Student: The target is a DUF3889 domain-containing protein from Bacillaceae: MSCFLIAGILAGIAEPRLVYSAHQQEPAYAKWSRIAIQEVKRKYPDAKLLDYKHIGREKVDAELAAEKFKLWVRQGSREFGLFVTVEFNEKTQKVKSIHFKESES

The starting nanobody is: EVQLVESGGGLVQPGGSLTLSCAASGSTSSIGIMAWYRQAPGKKRELVAGIASDGLAVYADSVKGRFTISRDNAKNSVYLQMNSLRAEDTAVYYCAVRLGFGPGTEHWGQGTLVTVSS

Predicted starting complex, target first:
């Protein structure tokens, strides 16, 4: 399954266009960054993405890995950080769970 | 201190194209997202497109498929290719950058006018 095909399916449901620049090679975590941002949009539908950073990847156990991201968002007059953790099965490449933690910084 | 220099605005006919450019200079060691916003007369300023340092870009629904954002990290520059321009794209376009997470890290250019008129 190509990342482009999966991104095309998800992007077709009125999501913001989340694409990597044409002159940059996509990072290995690209699928998971898109999923993280899409899930933030679902949970905070009026929030605007002001900044984004991939924190890193870690192994959770023998089958699961996690990709971690930090976003800075504005919702109305409120700005805050969101730590987003996407846990997935490394063999199937399917999301197991997505966790959020709000931060003030 | 960071300075942002915008260029590329002007008058164009509907269906035409323009490329906006913005170069950041000064204390640029930790530039995060670079973005284009626009403000039409009597309207609120809105995000047009943003691009993170790893190349991930986001677009407003109103410009999807017509505009392309890109950046050159070596030059601390961001670009907006605007195609298939419409009258409703008429606005002052602002370059913005963030120098970190948190409030007060956002820096703005002076703006460049784009007028789409026949």
């Amino acid at each position: 399954m190509s990342c482009f095909l999966i991104a095309g399916i998800l992007a077709g449901i009125a999501e913001p266009r989340l694409v990597y620049s044409a002159h940059q090679q996509e990072p290995a975590y690209a699928k998971w960054s898109r999923i993280a941002i899409q899930e933030v949009k679902r949970k905070y539908p009026d929030a605007k993405l002001l900044d984004y950073k991939h924190i890193g990847r870690e192994k959770v156990d023998a089958e699961l890995a996690a990709e971690k991201f930090k976003l800075w968002v504005r919702q109305g007059s409120r700005e805050f950080g969101l730590f987003v953790t996407v846990e997935f099965n490394e063999k199937t490449q399917k999301v197991k769970s997505i966790h959020f933690k709000e931060s003030e910084s | 201190e960071v300075q942002l220099v915008e260029s590329g605005g002007g008058l164009v006919q509907p269906g035409g194209s323009l490329t906006l450019s913005c170069a950041a200079s000064g204390s640029t060691s930790s530039i995060g997202i670079m973005a284009w916003y626009r403000q039409a007369p009597g309207k609120k300023r809105e995000l047009v497109a943003g691009i993170a340092s790893d190349g991930l870009a986001v677009y407003a629904d109103s410009v999807k498929g017509r505009f392309t954002i890109s950046r050159d990290n070596a030059k601390n520059s961001v670009y907006l290719q605007m195609n298939s321009l419409r009258a409703e794209d008429t606005a002052v376009y602002y370059c913005a950058v963030r120098l970190g997470f948190g409030p007060g890290t956002e820096h703005w250019g002076q703006g460049t006018l784009v007028t789409v008129s026949s």

Tutor: All structures and binding effects here are computed predictions, not experimental findings.

Student: Numbering each chain sequentially, what does the binder edit Ile33→Leu do?

Tutor: It ranks better and becomes the running best. In CDR1, both side chains rest against target Leu50 and Asp51, and the backbone hydrogen bond to Asp51 stays. Leucine's different branching may fit more comfortably, but the contacts don't explain the gain.

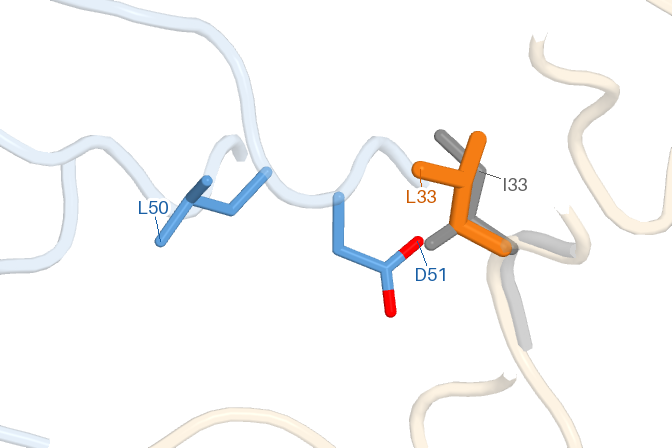
Ile33→Leu beside target Leu50 and Asp51, with the old side chain gray, the new one orange and target residues blue. Throughout, dashed lines are the polar contacts of just the one model drawn; the text follows the consensus of the predictions, so the two can differ.

Student: What about Leu33→Asp + Arg98→Lys?

Tutor: This mutant ranks worse, and it binds in a different pose. Asp33 leaves target Leu50 and Asp51 for Ile6. In CDR3, Lys98 trades arginine's salt bridge to target Glu79 for one to Asp51, and meets Phe4 and Leu5. Placing an acid near target Asp51 may be the trouble, though neither edit is tested alone.

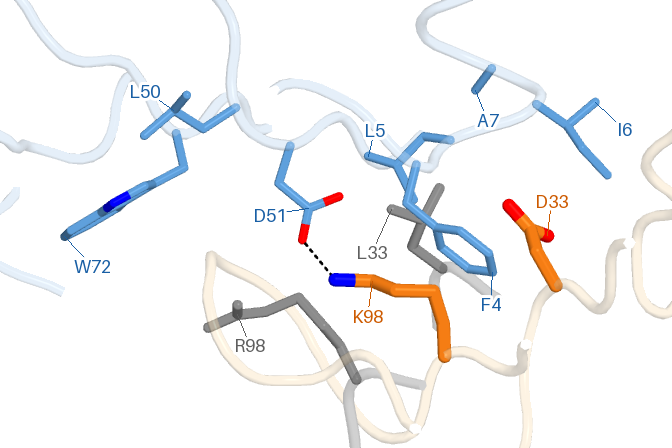
Leu33→Asp + Arg98→Lys, with target Phe4, Leu5, Ile6, Leu50 and Asp51.

Student: And Asp54→Gly + Tyr59→Trp + Phe101→Glu + Glu106→Leu?

Tutor: It ranks far worse, and the binder cannot be placed reliably. The edits remove Asp54's hydrogen bonds to target Tyr29 and Tyr52, Glu106's salt bridge to target Arg74, and the Phe101 ring that lies across the target's strands. Any of these losses could contribute.

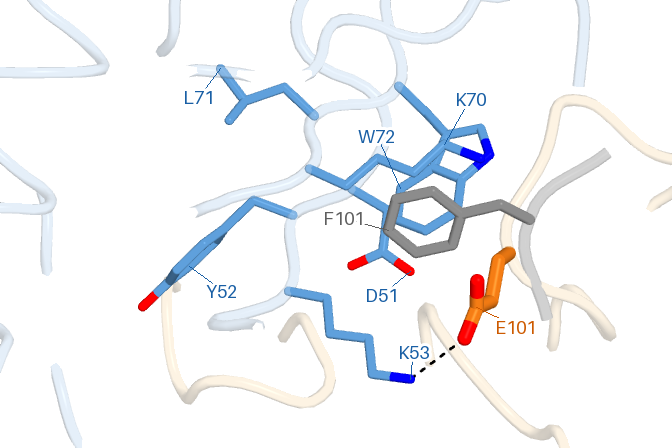
Phe101→Glu, with target Asp51 to Lys53 and Lys70 to Trp72.

Student: How does Gly102→Lys fare?

Tutor: The ranking is essentially unchanged, so glycine stays. Either residue at this CDR3 position only grazes target Trp72 and Glu79, and the new charge finds no salt bridge. Binder Leu56 picks up target Val19, to no evident benefit.

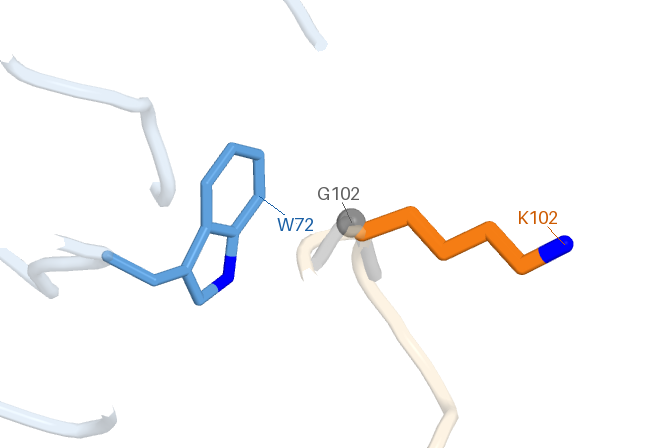
Gly102→Lys near target Trp72.

Student: What happens with Gly32→Pro?

Tutor: It is predicted to destabilize the complex severely, leaving no dependable pose. Gly32 in CDR1 hardly reaches target Asp51, so lost contact is an unlikely explanation. Proline's ring may forbid a backbone shape that the loop needs.

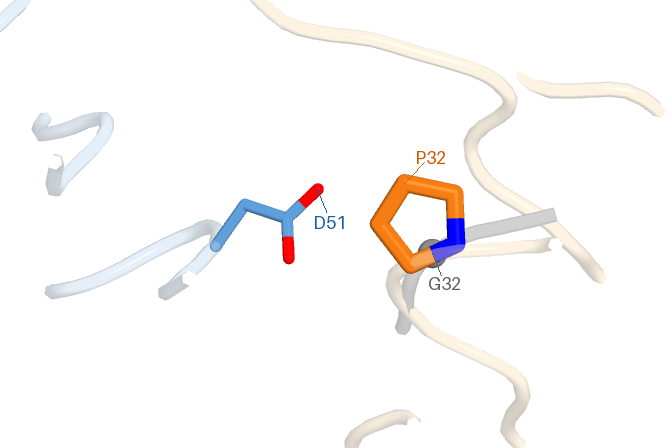
Gly32→Pro near target Asp51.

Student: And Ile51→Tyr + Phe101→Asn?

Tutor: That pair ranks far worse, again without a trustworthy pose. Ile51 in CDR2 only brushes target Ser21, whereas Phe101 covers target Asp51 to Lys53 and Lys70 to Trp72. A small polar amide probably cannot replace that ring, although the bulky tyrosine may also hurt.

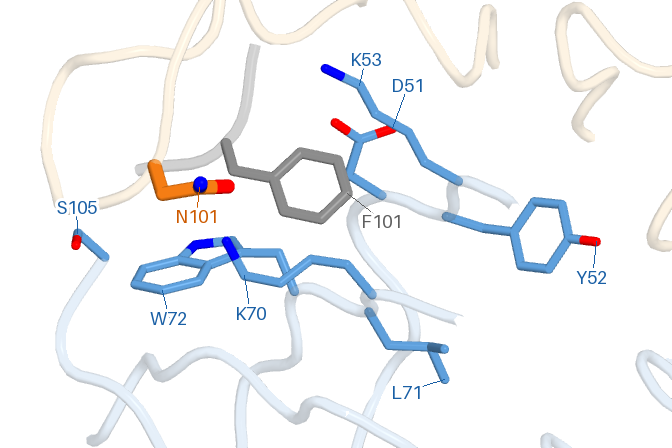
Phe101→Asn, with target Asp51 to Lys53 and Lys70 to Trp72.

Student: What does Phe101→Glu do alone?

Tutor: It ranks far worse. Glutamate forms salt bridges with target Lys53 and Lys70 and still touches Trp72, but gives up Asp51, Tyr52 and Leu71. Binder Glu106 also loses its bridge to target Arg74. Despite the lysines, this patch seems to prefer a broad nonpolar face to a matching charge.

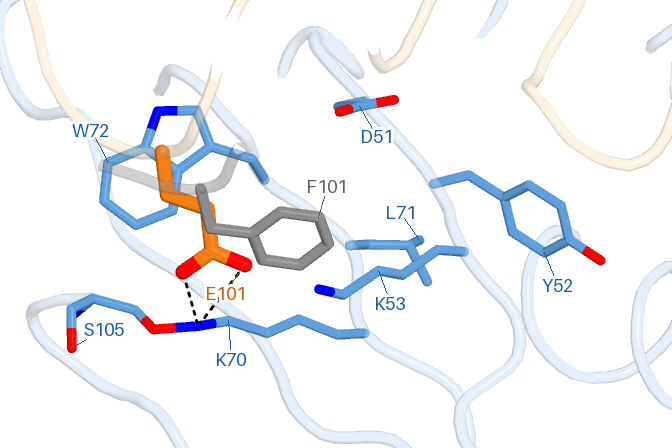
Phe101→Glu among target residues including Lys53, Lys70 and Trp72.

Student: How about Gly32→Pro + Ser53→Asp + Leu56→Thr + Tyr59→Trp?

Tutor: The prediction is a strongly destabilized complex. In CDR2, the smaller Thr56 keeps target Tyr52 but loses Leu18 and Tyr20. Position 59 moves from target Val19 to Arg34, while position 53 stays marginal. The pose shifts, breaking backbone hydrogen bonds from binder Leu33 and Gly55. Pro32 is harmful alone, so the other edits cannot be judged here.

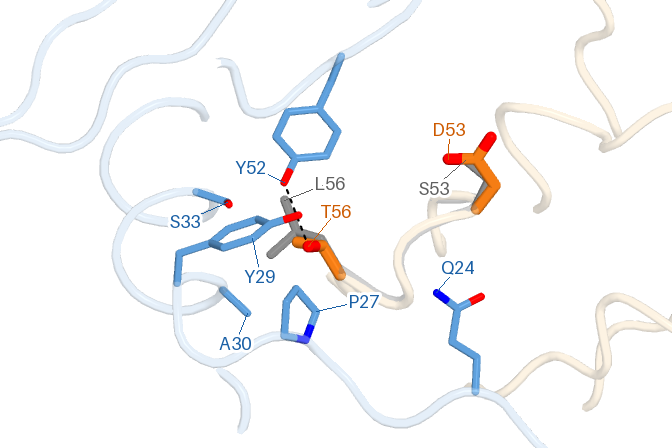
Leu56→Thr and Ser53→Asp, with the old binder laid onto the new pose, near target Gln24, Tyr29 and Tyr52.

Student: What comes of Val58→Phe?

Tutor: This one ranks better and is carried forward. Valine touches target Leu18, whereas the larger ring reaches Leu49 on a strand, and the pose shifts. Binder Gly55 gives up its hydrogen bonds to target Ser21 and Gln24, but Leu56 gains the target's helical Ala30 and Ser33, and Asp54 gains target Pro27. CDR2 appears to sit better against the strand and helix than along the target's N-terminal stretch.

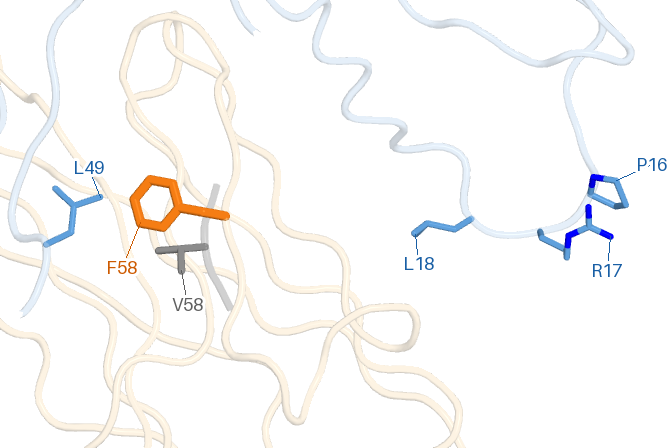
Val58→Phe, with target Pro16, Arg17, Leu18 and Leu49.

Student: And Ser53→Pro + Glu106→Pro?

Tutor: Together they are predicted to stabilize the complex, and both join the running best. Neither proline makes lasting contact with the target. Removing Glu106 from CDR3 costs the salt bridge to target Arg74, but also takes a negative charge away from target Glu79. Elsewhere, framework Asp61 pairs with target Lys41, and Gly102 replaces Leu33 in making a backbone hydrogen bond to target Asp51. Stiffer loops or less repulsion could explain the gain, but neither edit can claim it alone.

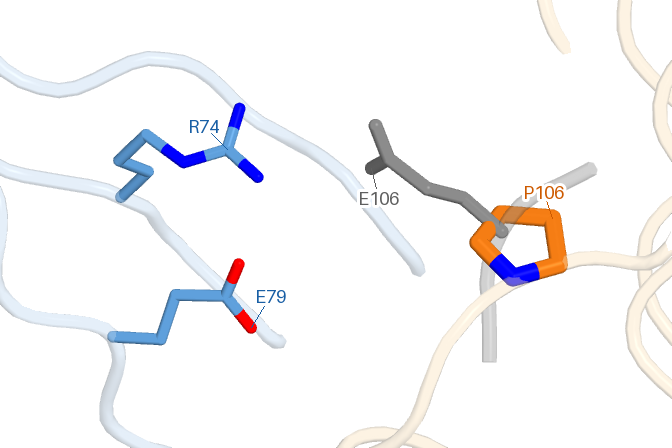
Glu106→Pro beside target Arg74 and Glu79.

Student: What about Leu33→Ile + Phe101→His + Gly102→Ala + Pro103→Ala?

Tutor: The mutant ranks far worse, and no convincing pose emerges. It undoes the leucine edit while altering the CDR3 tip, where Phe101 covers the strands, Gly102 bonds to target Asp51 and Pro103 leans on target Trp72. The smaller, more polar histidine is a plausible cause, though not an isolated one.

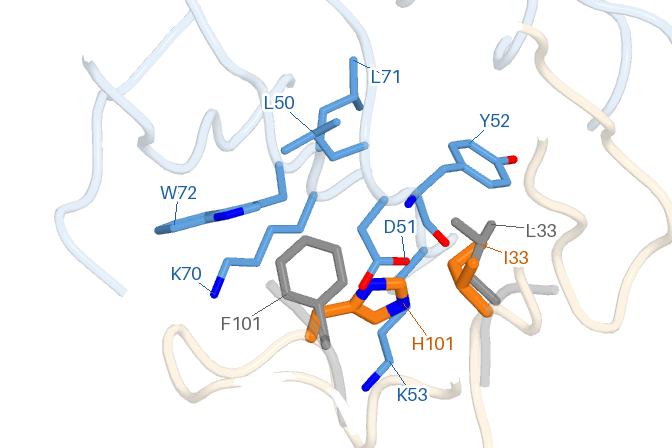
Phe101→His and Leu33→Ile, with target Leu50 to Lys53 and Lys70 to Trp72.

Student: How does Phe101→Glu behave on the current running best?

Tutor: It again ranks far worse, this time with no reliable placement. The ring's contacts across the target strands seem just as necessary after the rest of the interface has rearranged.

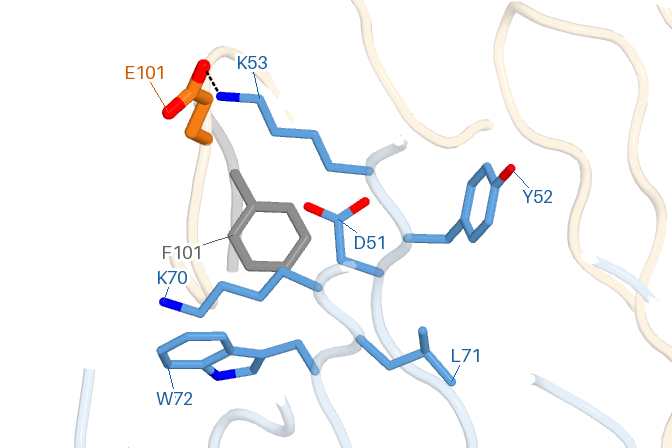
Phe101→Glu, with target Tyr52, Lys53, Lys70 and Trp72.

Student: And Ile51→Leu + Leu56→Ile + Arg98→Lys + Gly102→Ser?

Tutor: This combination ranks better and becomes the running best. Ile56 keeps target Ala30, Ser33 and Tyr52 and adds Pro27. Lys98 forms a salt bridge with target Asp51, where arginine simply rests against it. Leu51 and Ser102 make no persistent contact, so the backbone bond from position 102 is gone, but binder Leu47 and Phe58 both gain target Leu50. The charge pair and added nonpolar contact may account for the gain. Lys98 also appears in the poorer mutant with Asp33, so it guarantees nothing by itself.

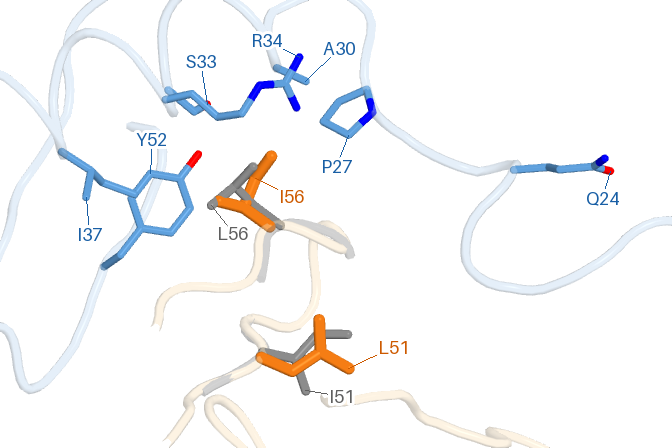
Leu56→Ile and Ile51→Leu, with target Pro27, Ala30, Ser33 and Tyr52.

Student: What does Pro53→Ser + Phe58→Val do?

Tutor: These reversions are predicted to destabilize the complex greatly. Phe58 spans target Leu49 to Tyr52, while valine reaches only Ile37 in a shifted pose. Binder Leu47 loses target Leu50, and binder Tyr59 and Asp61 lose target Lys41. New polar contacts elsewhere do not compensate. Position 53 stays off the target either way, which points toward the lost ring, though proline could matter through loop shape.

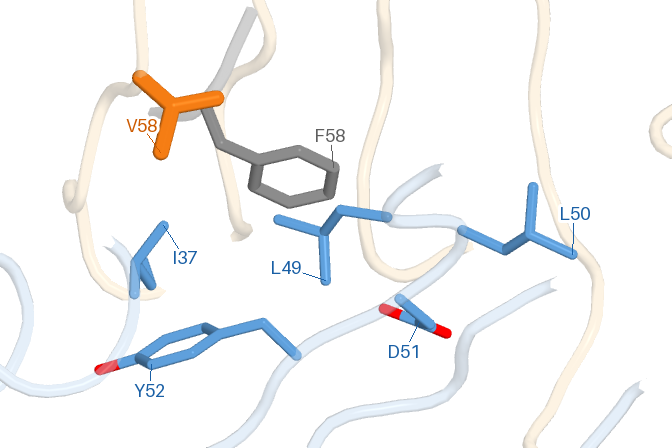
Phe58→Val, with target Ile37 and Leu49 to Tyr52.

Student: And Phe101→Lys?

Tutor: Lysine ranks far worse. It holds none of the ring's contacts, the pose moves, and binder Leu47 parts from target Leu50. A positive side chain is probably unwelcome beside target Lys53 and Lys70, but since glutamate also does badly, losing the nonpolar ring is the likelier common cause.

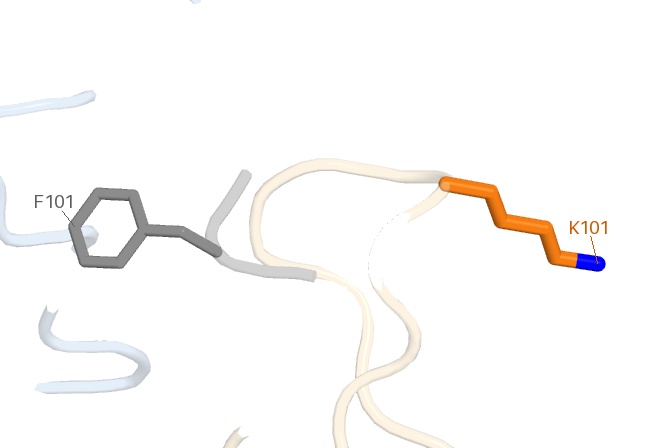
Phe101→Lys, with the old binder laid onto the new pose and no target residue close enough to draw.

Student: How about Ala52→Val?

Tutor: It ranks far worse. Both side chains touch target Tyr52, but with valine the binder shifts, and its Asp54 loses both the hydrogen bond and the close contact with that tyrosine. This CDR2 site seems too tight for a branched side chain.

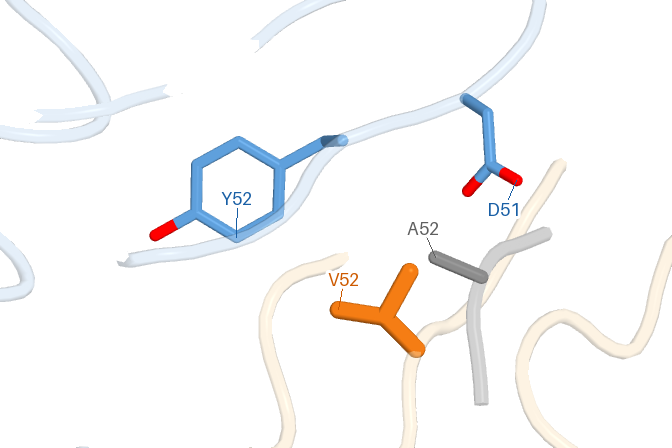
Ala52→Val beside target Asp51 and Tyr52.

Student: What about Asp54→Glu + Phe58→Trp?

Tutor: The pair ranks worse and is not kept. The longer Glu54 still hydrogen-bonds to target Tyr29 but no longer to Tyr52. Trp58 adds a hydrogen bond to the backbone of target Leu49, yet loses Leu50. As the pose shifts, binder Tyr59 loses its backbone bond to target Lys41, and binder Lys64 comes near that same positive charge. One or both larger side chains may overshoot the available space.

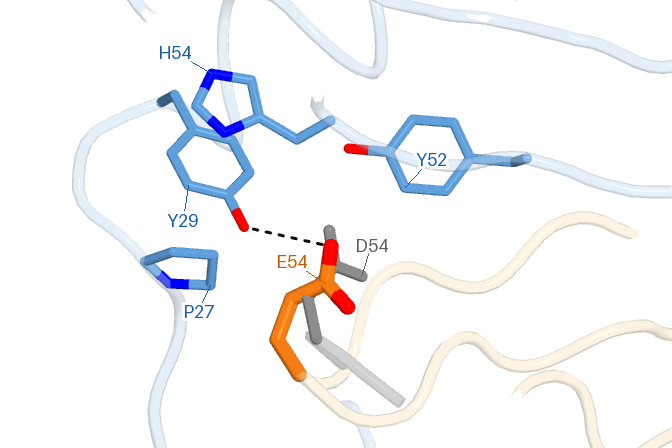
Asp54→Glu, with target Pro27, Tyr29, Tyr52 and His54.

Student: Which design is best overall?

Tutor: The one carrying Ile33→Leu + Ile51→Leu + Ser53→Pro + Leu56→Ile + Val58→Phe + Arg98→Lys + Gly102→Ser + Glu106→Pro. It ranks far better than the start, and its interface is predicted with confidence.

Its sequence is: EVQLVESGGGLVQPGGSLTLSCAASGSTSSIGLMAWYRQAPGKKRELVAGLAPDGIAFYADSVKGRFTISRDNAKNSVYLQMNSLRAEDTAVYYCAVKLGFSPGTPHWGQGTLVTVSS

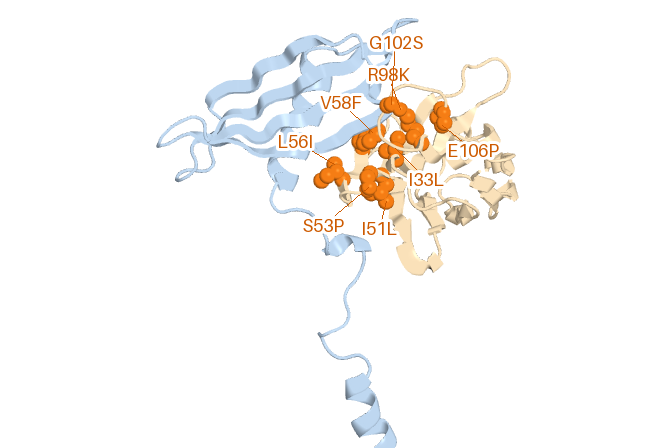
The whole final complex, with the target pale blue, the binder pale orange and side chains that differ from the start as orange spheres.

Student: So what does this target want from a binder?

Tutor: The predictions favor phenylalanines against its strands: binder Phe58 along target Leu49 to Tyr52, and binder Phe101 across target Asp51 to Lys53, Lys70 and Leu71. Around target Tyr52, they favor a small Ala52, a short acidic Asp54 that also hydrogen-bonds to target Tyr29, and a nonpolar Ile56 reaching the helix. Binder Leu33, Leu47 and Pro103 add close contact, while Lys98 pairs with target Asp51 and Asp61 with target Lys41. Prolines at binder positions 53 and 106 are supported only as a pair.

In the binder, the predictions argue against polar or charged residues at 101, proline at 32 and extra bulk at 52. Less certainly, because those edits come in combinations, they also disfavor an acid at 33, changing the length of residue 54, and a smaller or larger side chain at 58.